The binder, an antibody Fv, covered a surface of the DUF2190 family protein built mostly from loops, rich in threonine and other small residues, with a pair of valines on the adjoining strands. Nothing was measured at the bench: all structures and effects on binding were computed.

Target sequence: MKNSIQRGHSLAIIAAAAVESGQLVVAGRMVGVAGADADAGDRVEIHLEGVYELTKTPTQAWSVGALVYAVPATGVLTTAASGNVLVGVAVEATVNPSATGIVRLNGSFSPAAA

Starting design: VH: QVQLQESGPGLVKPSETLSLTCTVSGFLISLDPWHWVRQAPGKGLEWLGVIYTDGGTNYNTPFTSRLTISVDTSKNQFSLKLSSVTAADTAVYYCAREYQLGLDHWGQGTLVTVSS VL: EIVLTQSPDFQSVTPKEKVTITCRASQSVIGFFHWYQQKPDQSPKLLIKHATILDSGIPSRFSGSGSGTDFTLTINSLEAEDAATYYCQQLSDSPLTFGQGTKLEIK

Structure prediction before any mutation:
């Protein structure tokens, strides 16, 4: 295709704050997992697709297919929607308590806040 | 304006069931987790349980056999039932909303006294 | 179960002084720690979320610090309206638990 630039499953961004490899990063309407450690102001690749084990609120049990959101201030995952950013879906059930969940990133962008 | 309001009988006899309702305005109850917390007179806060957006519940260990939390989305309400009460269950009962992992809105509380 | 132990249980304080309240968790609490203020005959009010972030409308004289097992609430210049009971709270593990409370009274 003449207009293809790249596959788009990962993108380089400028880190707004220090990030660690494997950390969920919220960059505007994009959500991705950092591929490496980076300091604030440095370039880092984030992966917008894929299945990842990510930190969740420990007091929730998830069903397969549940919509999963990130708390903007902490990146912690929850099924609660209010004030949070859509990330993707749970691909495995979790128990209560559980520290992490397995999430497929939606590979798309959150719609604009109203 | 967001408001949570507890309602129910203020006096319950021992061995009976304590039943409370929290009426929520300004939020859709289906979007957030909802908690019950109580405070015995002169004592600290005691968490009772939570109901999540999918209807799942999590109860504090001493209450697992006696406590039921439920939701009625058509009335935008959630409820507490605590069976087999004793004087030790006398407390102010609060409902609260979980928002971004903190309990950011609380009802005004309702005192329930367990007495014959 | 994660036990939260506050210190002190009670403190009599003078206006404009700096006040420090501590909360120690029996296990590490990462990103799931909050402070609440409860004035007499009122419901609790969220004061500080995620250990360090002031909730909306909370005066800047309040601050939170700490991580892991040791957390601190500071009031940099106490005002008379700050007389209340303060509770720490964790959501890192089930069940959700509160500290036993720290009561501040004005001298």
């Amino acid at each position: 295709m003449k207009n293809s630039i790249q596959r788009g499953h990962s993108l380089a961004i400028i880190a707004a704050a220090a990030v660690e490899s494997g950390q969920l990063v919220v960059a505007g309407r994009m959500v991705g997992v950092a591929g490496a450690d980076a300091d604030a102001g440095d370039r880092v690749e984030i992966h917008l697709e894929g299945v990842y084990e990510l930190t969740k609120t420990p007091t929730q049990a998830w069903s397969v297919g549940a919509l999963v959101y990130a708390v903007p201030a902490t990146g912690v995952l929850t099924t609660a929607a209010s004030g949070n950013v859509l990330v993707g879906v749970a691909v495995e059930a979790t128990v209560n308590p559980s520290a992490t969940g397995i999430v497929r990133l939606n590979g798309s962008f959150s719609p604009a806040a109203a | 304006q967001v408001q949570l309001q507890e309602s129910g009988p203020g006096l319950v006899k021992p061995s009976e069931t304590l039943s409370l309702t929290c009426t929520v305005s300004g939020f859709l109850i289906s979007l957030d987790p909802w908690h019950w917390v109580r405070q015995a007179p002169g004592k600290g806060l005691e968490w009772l349980g939570v109901i999540y957006t999918d209807g799942g519940t999590n109860y504090n260990t001493p209450f697992t056999s006696r406590l039921t939390i439920s939701v009625d989305t058509s009335k935008n309400q959630f409820s507490l039932k605590l069976s087999s009460v004793t004087a030790a269950d006398t407390a102010v009962y609060y409902c609260a909303r979980e928002y971004q992992l903190g309990l950011d809105h609380w009802g005004q509380g309702t005192l329930v006294t367990v007495s014959s | 179960e994660i036990v939260l132990t506050q210190s002190p249980d009670f403190q009599s304080v003078t206006p404009k002084e700096k006040v420090t309240i501590t909360c120690r968790a029996s296990q590490s609490v990462i990103g799931f720690f909050h402070w609440y203020q409860q004035k007499p005959d009122q419901s609790p009010k969220l004061l500080i979320k995620h250990a360090t972030i002031l909730d909306s409308g909370i005066p800047s004289r309040f601050s939170g610090s700490g991580s892991g097992t040791d957390f601190t609430l500071t009031i940099n210049s106490l005002e008379a309206e700050d007389a209340a009971t303060y509770y720490c709270q964790q959501l890192s593990d089930s069940p959700l638990t509160f500290g036993q409370g720290t009561k501040l009274e004005i001298k």

Binder residues are marked HC (heavy chain) or LC (light chain), and unmarked residues belong to the target. Numbering runs sequentially along each chain and follows no antibody scheme. The starting design served as the first incumbent, the best design so far, on which a mutant was built and against which it was judged.

The first mutant, HC D104G, removed a CDR-H3 aspartate that had no lasting contact with the target. With this mutation present, the binder's hold was predicted to loosen. The mutant could not be placed reliably on the target, so contacts did not explain the result. Glycine may have made the base of the loop too flexible.

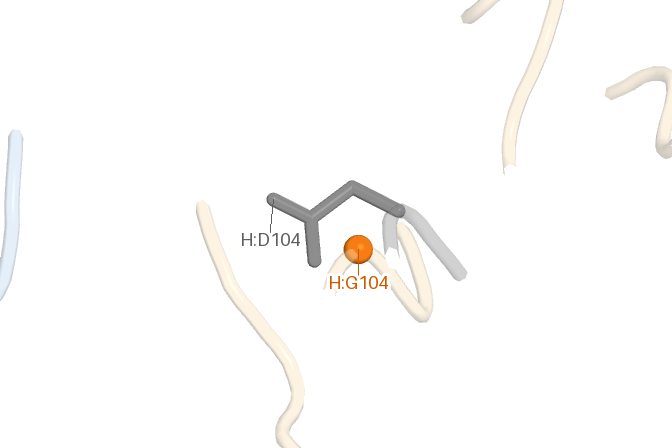
HC D104G, with the old side chain gray and the new one orange; target residues, blue in the close-ups, are too distant to appear here. The close-ups each come from a single predicted structure, whose polar contacts are dashed; the discussion ignores those that don't recur across predictions.

LC L91K put a lysine in place of a CDR-L3 leucine that rested on Thr59. The model indicated that affinity would probably decrease, and the leucine stayed. Again no trustworthy bound structure emerged. One possibility was that a long, positively charged side chain was hard to accommodate against this uncharged patch.

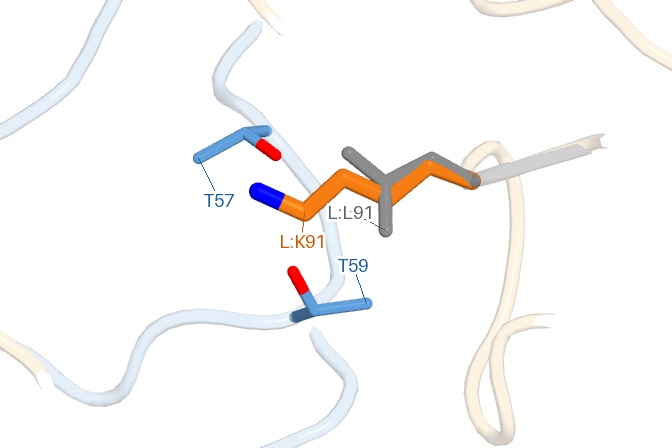
LC L91K laid onto the incumbent's pose, beside target Thr57 and Thr59.

HC N58S shortened a CDR-H2 asparagine that lay against Asn96 and hydrogen-bonded to it. By the model's reckoning, this mutant was a stronger binder, and it became the incumbent. HC Ser58 sat against Thr59 instead. The smaller polar side chain may have let this part of the binder settle more comfortably against the Thr59 loop.

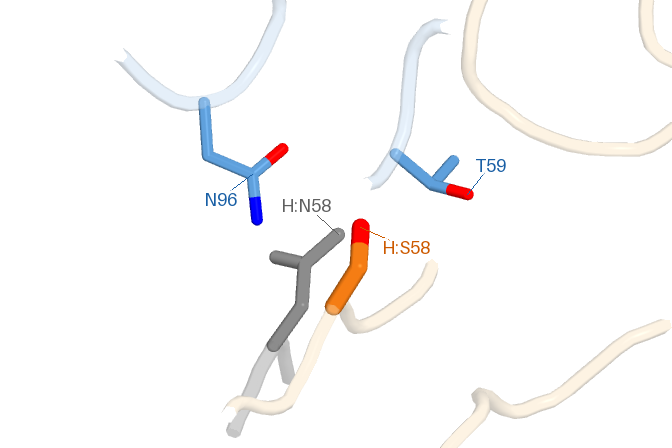
HC N58S with target Thr59 and Asn96.

HC Y52E replaced a CDR-H2 tyrosine that hydrogen-bonded to Thr59 and leaned on both Thr59 and Gln60. With glutamate there, the hold on the target was predicted to tighten, and the mutation was carried forward with HC N58S. HC Glu52 hydrogen-bonded to Gln60. Elsewhere, HC Ser58 gained a hydrogen bond to Asn96, the backbones of HC Leu31 and Ala81 formed another, and HC Leu101 met Thr57. The HC Thr57 backbone lost its bond to Asn96, and LC Leu91 left Pro58. A flexible polar side chain seemed to suit this polar loop better than a rigid ring.

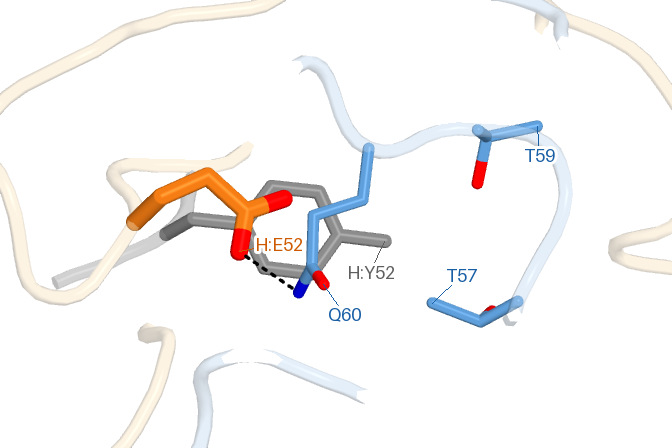
HC Y52E with target Thr57, Thr59 and Gln60.

HC P33D exchanged a CDR-H1 proline, seated on Ala80, for aspartate. Computed affinity decreased, so the proline was retained. HC Asp33 hydrogen-bonded to Gln60, while HC Glu52 switched from Gln60 to the Ala61 backbone and HC Thr53 took up contact with Ala80. Gln60 had merely changed partners, which probably did not repay the loss of a rigid, nonpolar ring.

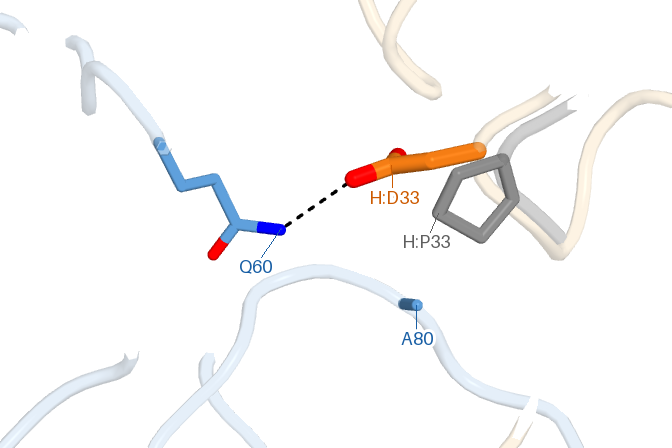
HC P33D with target Gln60 and Ala80.

LC L91D revisited the CDR-L3 leucine, which by now only grazed Thr57, Pro58 and Thr59. The model rated this mutant about as good a binder as the incumbent, which stood. LC Asp91 lay against Thr59 and hydrogen-bonded to it, a gain perhaps cancelled by the cost of stripping water from a carboxylate.

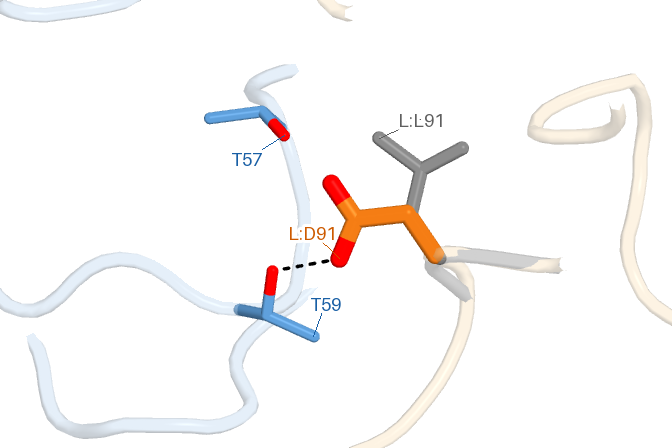
LC L91D with target Thr57 and Thr59.

LC L91N replaced the same loosely engaged leucine with a neutral amide. With asparagine present, the binder's grip was expected to stay much the same, and the mutation was not adopted. LC Asn91 also touched and hydrogen-bonded to Thr59. The position appeared to tolerate leucine-sized residues of varied polarity, pointing to length or positive charge as the trouble with lysine.

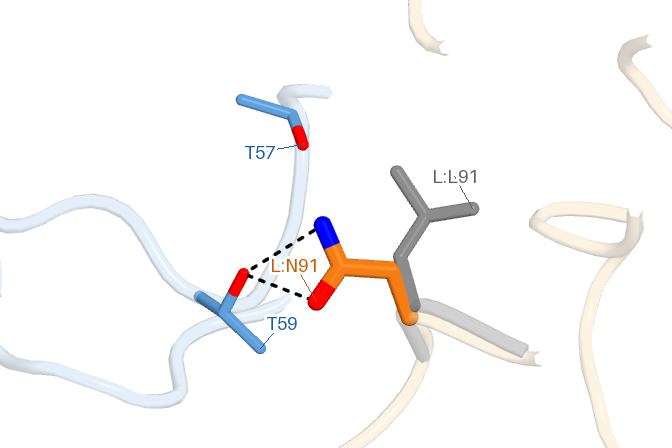
LC L91N with target Thr57 and Thr59.

HC Y99T took away a CDR-H3 ring that lay across Ser82 and Gly83. Predicted affinity fell sharply, and the tyrosine was kept. HC Thr99 scarcely reached Ala80 and Ser82. HC Asp32 traded its hydrogen bond to Ser82 for one to the Ala81 backbone and contact with Ala80, and HC Glu52 moved from Gln60 to the Ala61 backbone. Serine and glycine leave the main chain exposed, offering a surface that a flat ring could probably cover far better than threonine.

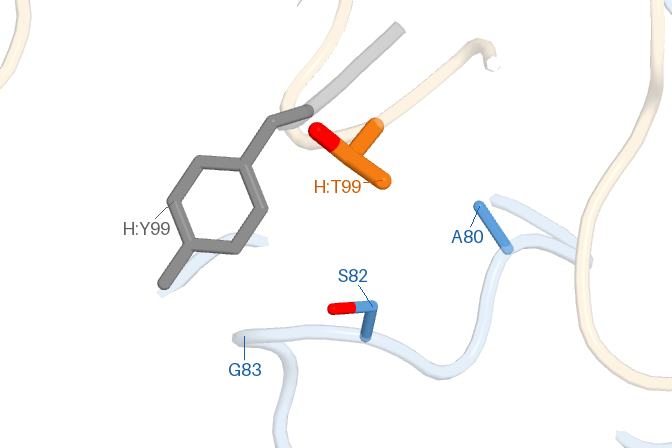
HC Y99T with target Ala80, Ser82 and Gly83.

LC S92D added a charge at a CDR-L3 serine that brushed Pro58 and Thr59. As modelled, the mutant was a weaker binder than the incumbent and was set aside. LC Asp92 kept only faint contact with Pro58. HC Glu52 gained a hydrogen bond to Thr59, but LC Leu96 lost contact with that residue. A carboxylate with no partner, next to a proline ring, was a plausible liability.

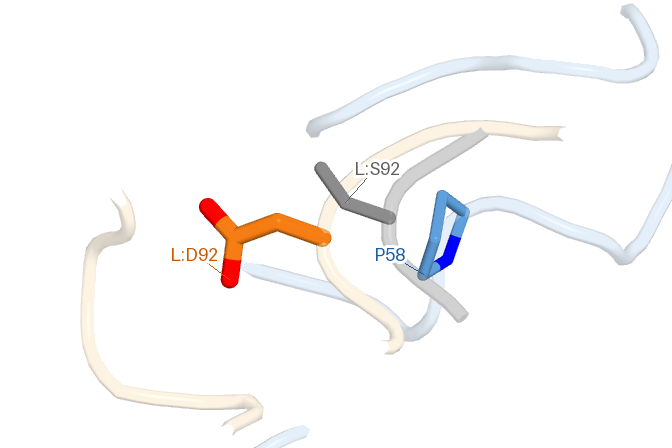
LC S92D with target Pro58.

HC T53S trimmed a methyl group from a CDR-H2 threonine in marginal contact with Thr79 and Ala80. With serine in place, the predicted hold was essentially unchanged, and the incumbent remained. HC Ser53 skimmed the same residues. HC Val50 met Thr59, and hydrogen bonds formed from HC Glu52 to Thr59 and from the HC Thr57 backbone to Asn96. In exchange, HC Leu31 let go of Ala81, HC Leu101 of Thr57, and LC Leu96 of Thr59. The methyl itself seemed to matter little.

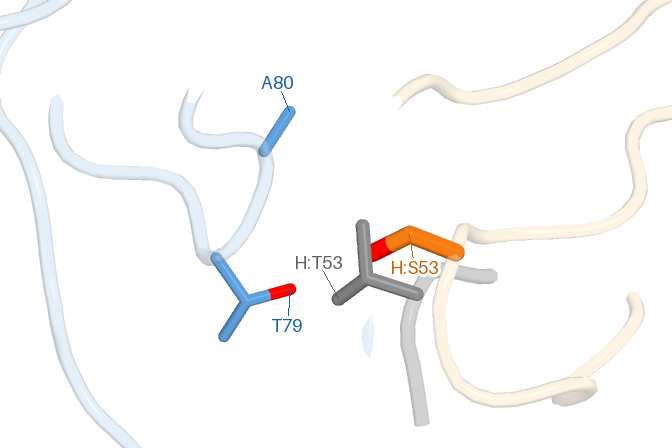
HC T53S with target Thr79 and Ala80.

HC E52T put a short, neutral residue where glutamate hydrogen-bonded to Gln60. The model suggested that affinity would probably stay put, and glutamate was retained. HC Thr52 rested against Gln60. HC Thr53 reached Ala80, the HC Thr57 backbone bonded to Asn96, and HC Ser58 bonded to the Thr59 backbone, while LC Leu96 lost Thr59. Negative charge thus appeared dispensable here, and the earlier gain may have come mainly from removing the ring.

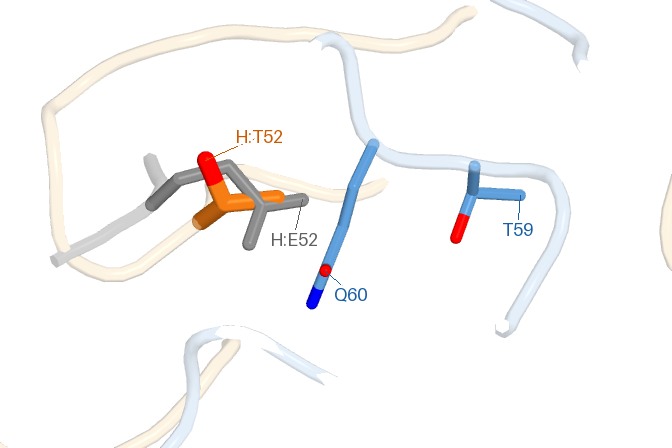
HC E52T with target Thr59 and Gln60.

HC L101N swapped a CDR-H3 leucine, nestled among Thr57, Val71 and Val76, for a polar residue of similar size. By the model's reckoning, this mutant was a far weaker binder than the incumbent, and it was dropped. HC Asn101 hydrogen-bonded to Thr57 but no longer engaged the valines, and HC Thr53 gained a bond to the Thr79 backbone. The new hydrogen bonds apparently could not compensate for leaving a hydrophobic patch without a nonpolar partner.

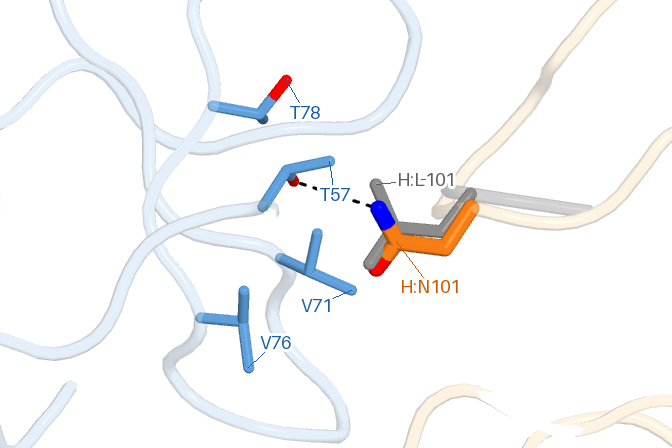
HC L101N with target Thr57, Val71, Val76 and Thr78.

LC F32V shrank a CDR-L1 phenylalanine that pressed on Pro58 and Val76. With valine present, the hold was predicted to tighten greatly, and this mutant became the incumbent. LC Val32 itself only just reached Val76. On the heavy chain, however, HC Val50 came against Thr59, HC Glu52 hydrogen-bonded to it, and HC Ser58 bonded to its backbone. The HC Leu31 bond to Ala81 and the LC Leu96 contact with Thr59 were lost. The ring may have acted as a wedge, keeping CDR-H2 from closing around Thr59.

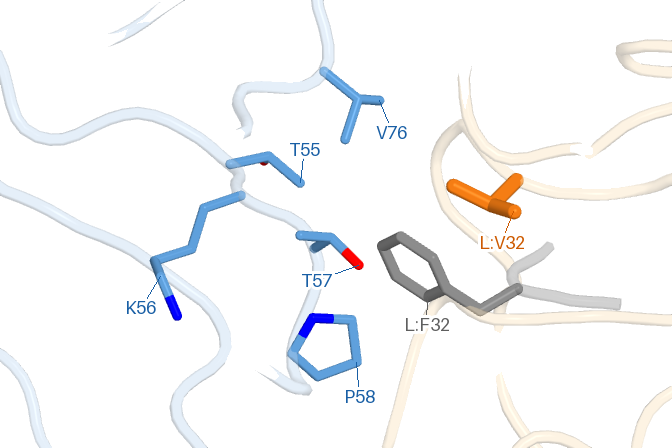
LC F32V with target Thr55, Lys56, Thr57, Pro58 and Val76.

HC E52F replaced the glutamate that now hydrogen-bonded to Thr59 and Gln60 and lay along Gln60. Computed affinity decreased, and glutamate stayed. HC Phe52 touched both residues without hydrogen-bonding, HC Val50 lost Thr59, and HC Ser58 lost its bond to the Thr59 backbone. Since tyrosine had also trailed glutamate while threonine had matched it, aromatic bulk was the likely common fault.

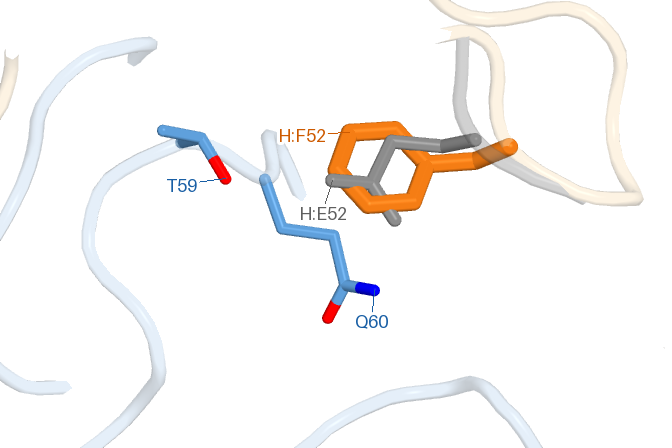
HC E52F with target Thr59 and Gln60.

LC H50L substituted leucine for a CDR-L2 histidine lying against Ala73 and Thr74. The model judged the mutant a much weaker binder than the incumbent, and it was discarded. LC Leu50 touched only Thr74. LC Leu91 gained contact with Thr59, but HC Leu101 lost Thr57. The flat, polar imidazole may have fitted this loop better than a branched hydrocarbon, though these modest shifts did not fully explain so large a drop.

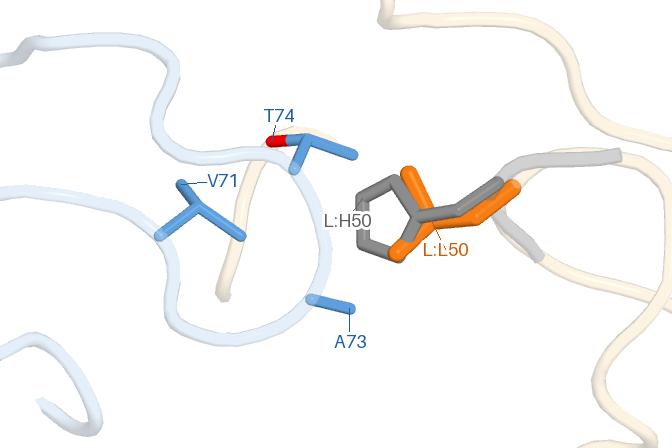
LC H50L with target Val71, Ala73 and Thr74.

LC V32T exchanged a methyl for a hydroxyl on the valine that lightly touched Val76. Affinity was predicted to stay about level, and valine was kept. LC Thr32 made the same slight contact, suggesting that small size mattered more here than polarity.

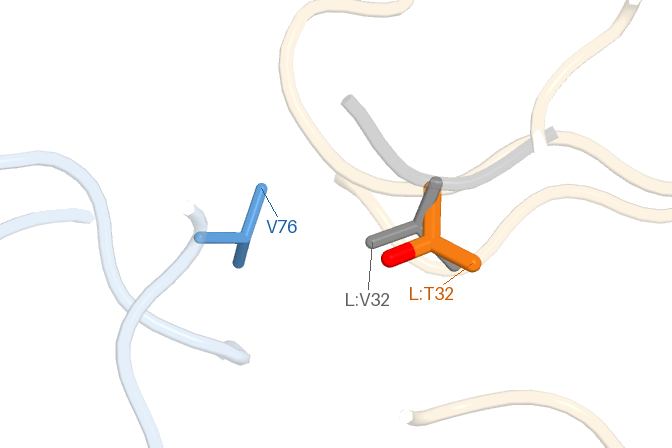
LC V32T with target Val76.

The best design overall carried HC Y52E, HC N58S and LC F32V. It was predicted to bind far more strongly than the start, and its interface was modelled with confidence.

Final design: VH: QVQLQESGPGLVKPSETLSLTCTVSGFLISLDPWHWVRQAPGKGLEWLGVIETDGGTSYNTPFTSRLTISVDTSKNQFSLKLSSVTAADTAVYYCAREYQLGLDHWGQGTLVTVSS VL: EIVLTQSPDFQSVTPKEKVTITCRASQSVIGVFHWYQQKPDQSPKLLIKHATILDSGIPSRFSGSGSGTDFTLTINSLEAEDAATYYCQQLSDSPLTFGQGTKLEIK

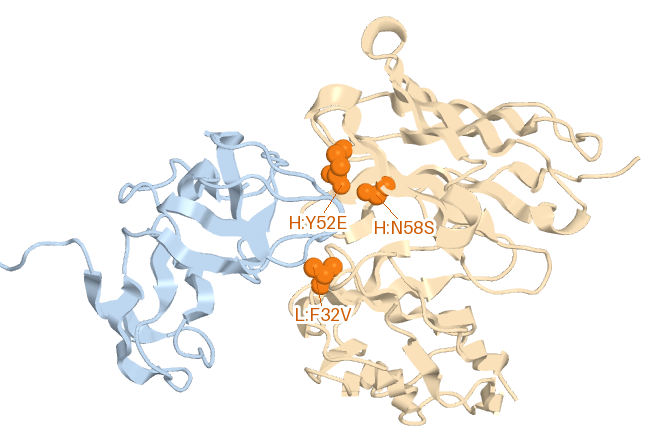
The whole final complex, with the target pale blue, the binder pale orange, and the side chains changed by HC Y52E, HC N58S and LC F32V as orange spheres.

Taken together, the predictions favored an interface carried by a nonpolar side chain at HC 101 against Thr57, Val71 and Val76, a broad ring at HC 99 over Ser82 and Gly83, and histidine at LC 50 against Ala73 and Thr74. Only one replacement was tried at each, but all were very costly. Around Thr59, Gln60 and Asn96, the preference was for polar, nonaromatic residues: glutamate or threonine at HC 52 and serine at HC 58. LC 32 did best with a small residue, valine or threonine, even though it then hardly touched the target.

LC 91 accepted leucine, aspartate or asparagine, and HC 53 threonine or serine. The predictions went against rings at HC 52 and LC 32, lysine at LC 91, aspartate at HC 33 or LC 92, and glycine at HC 104. They also went against trading close nonpolar contact, as made by HC Pro33 and HC Leu101, for a new hydrogen bond.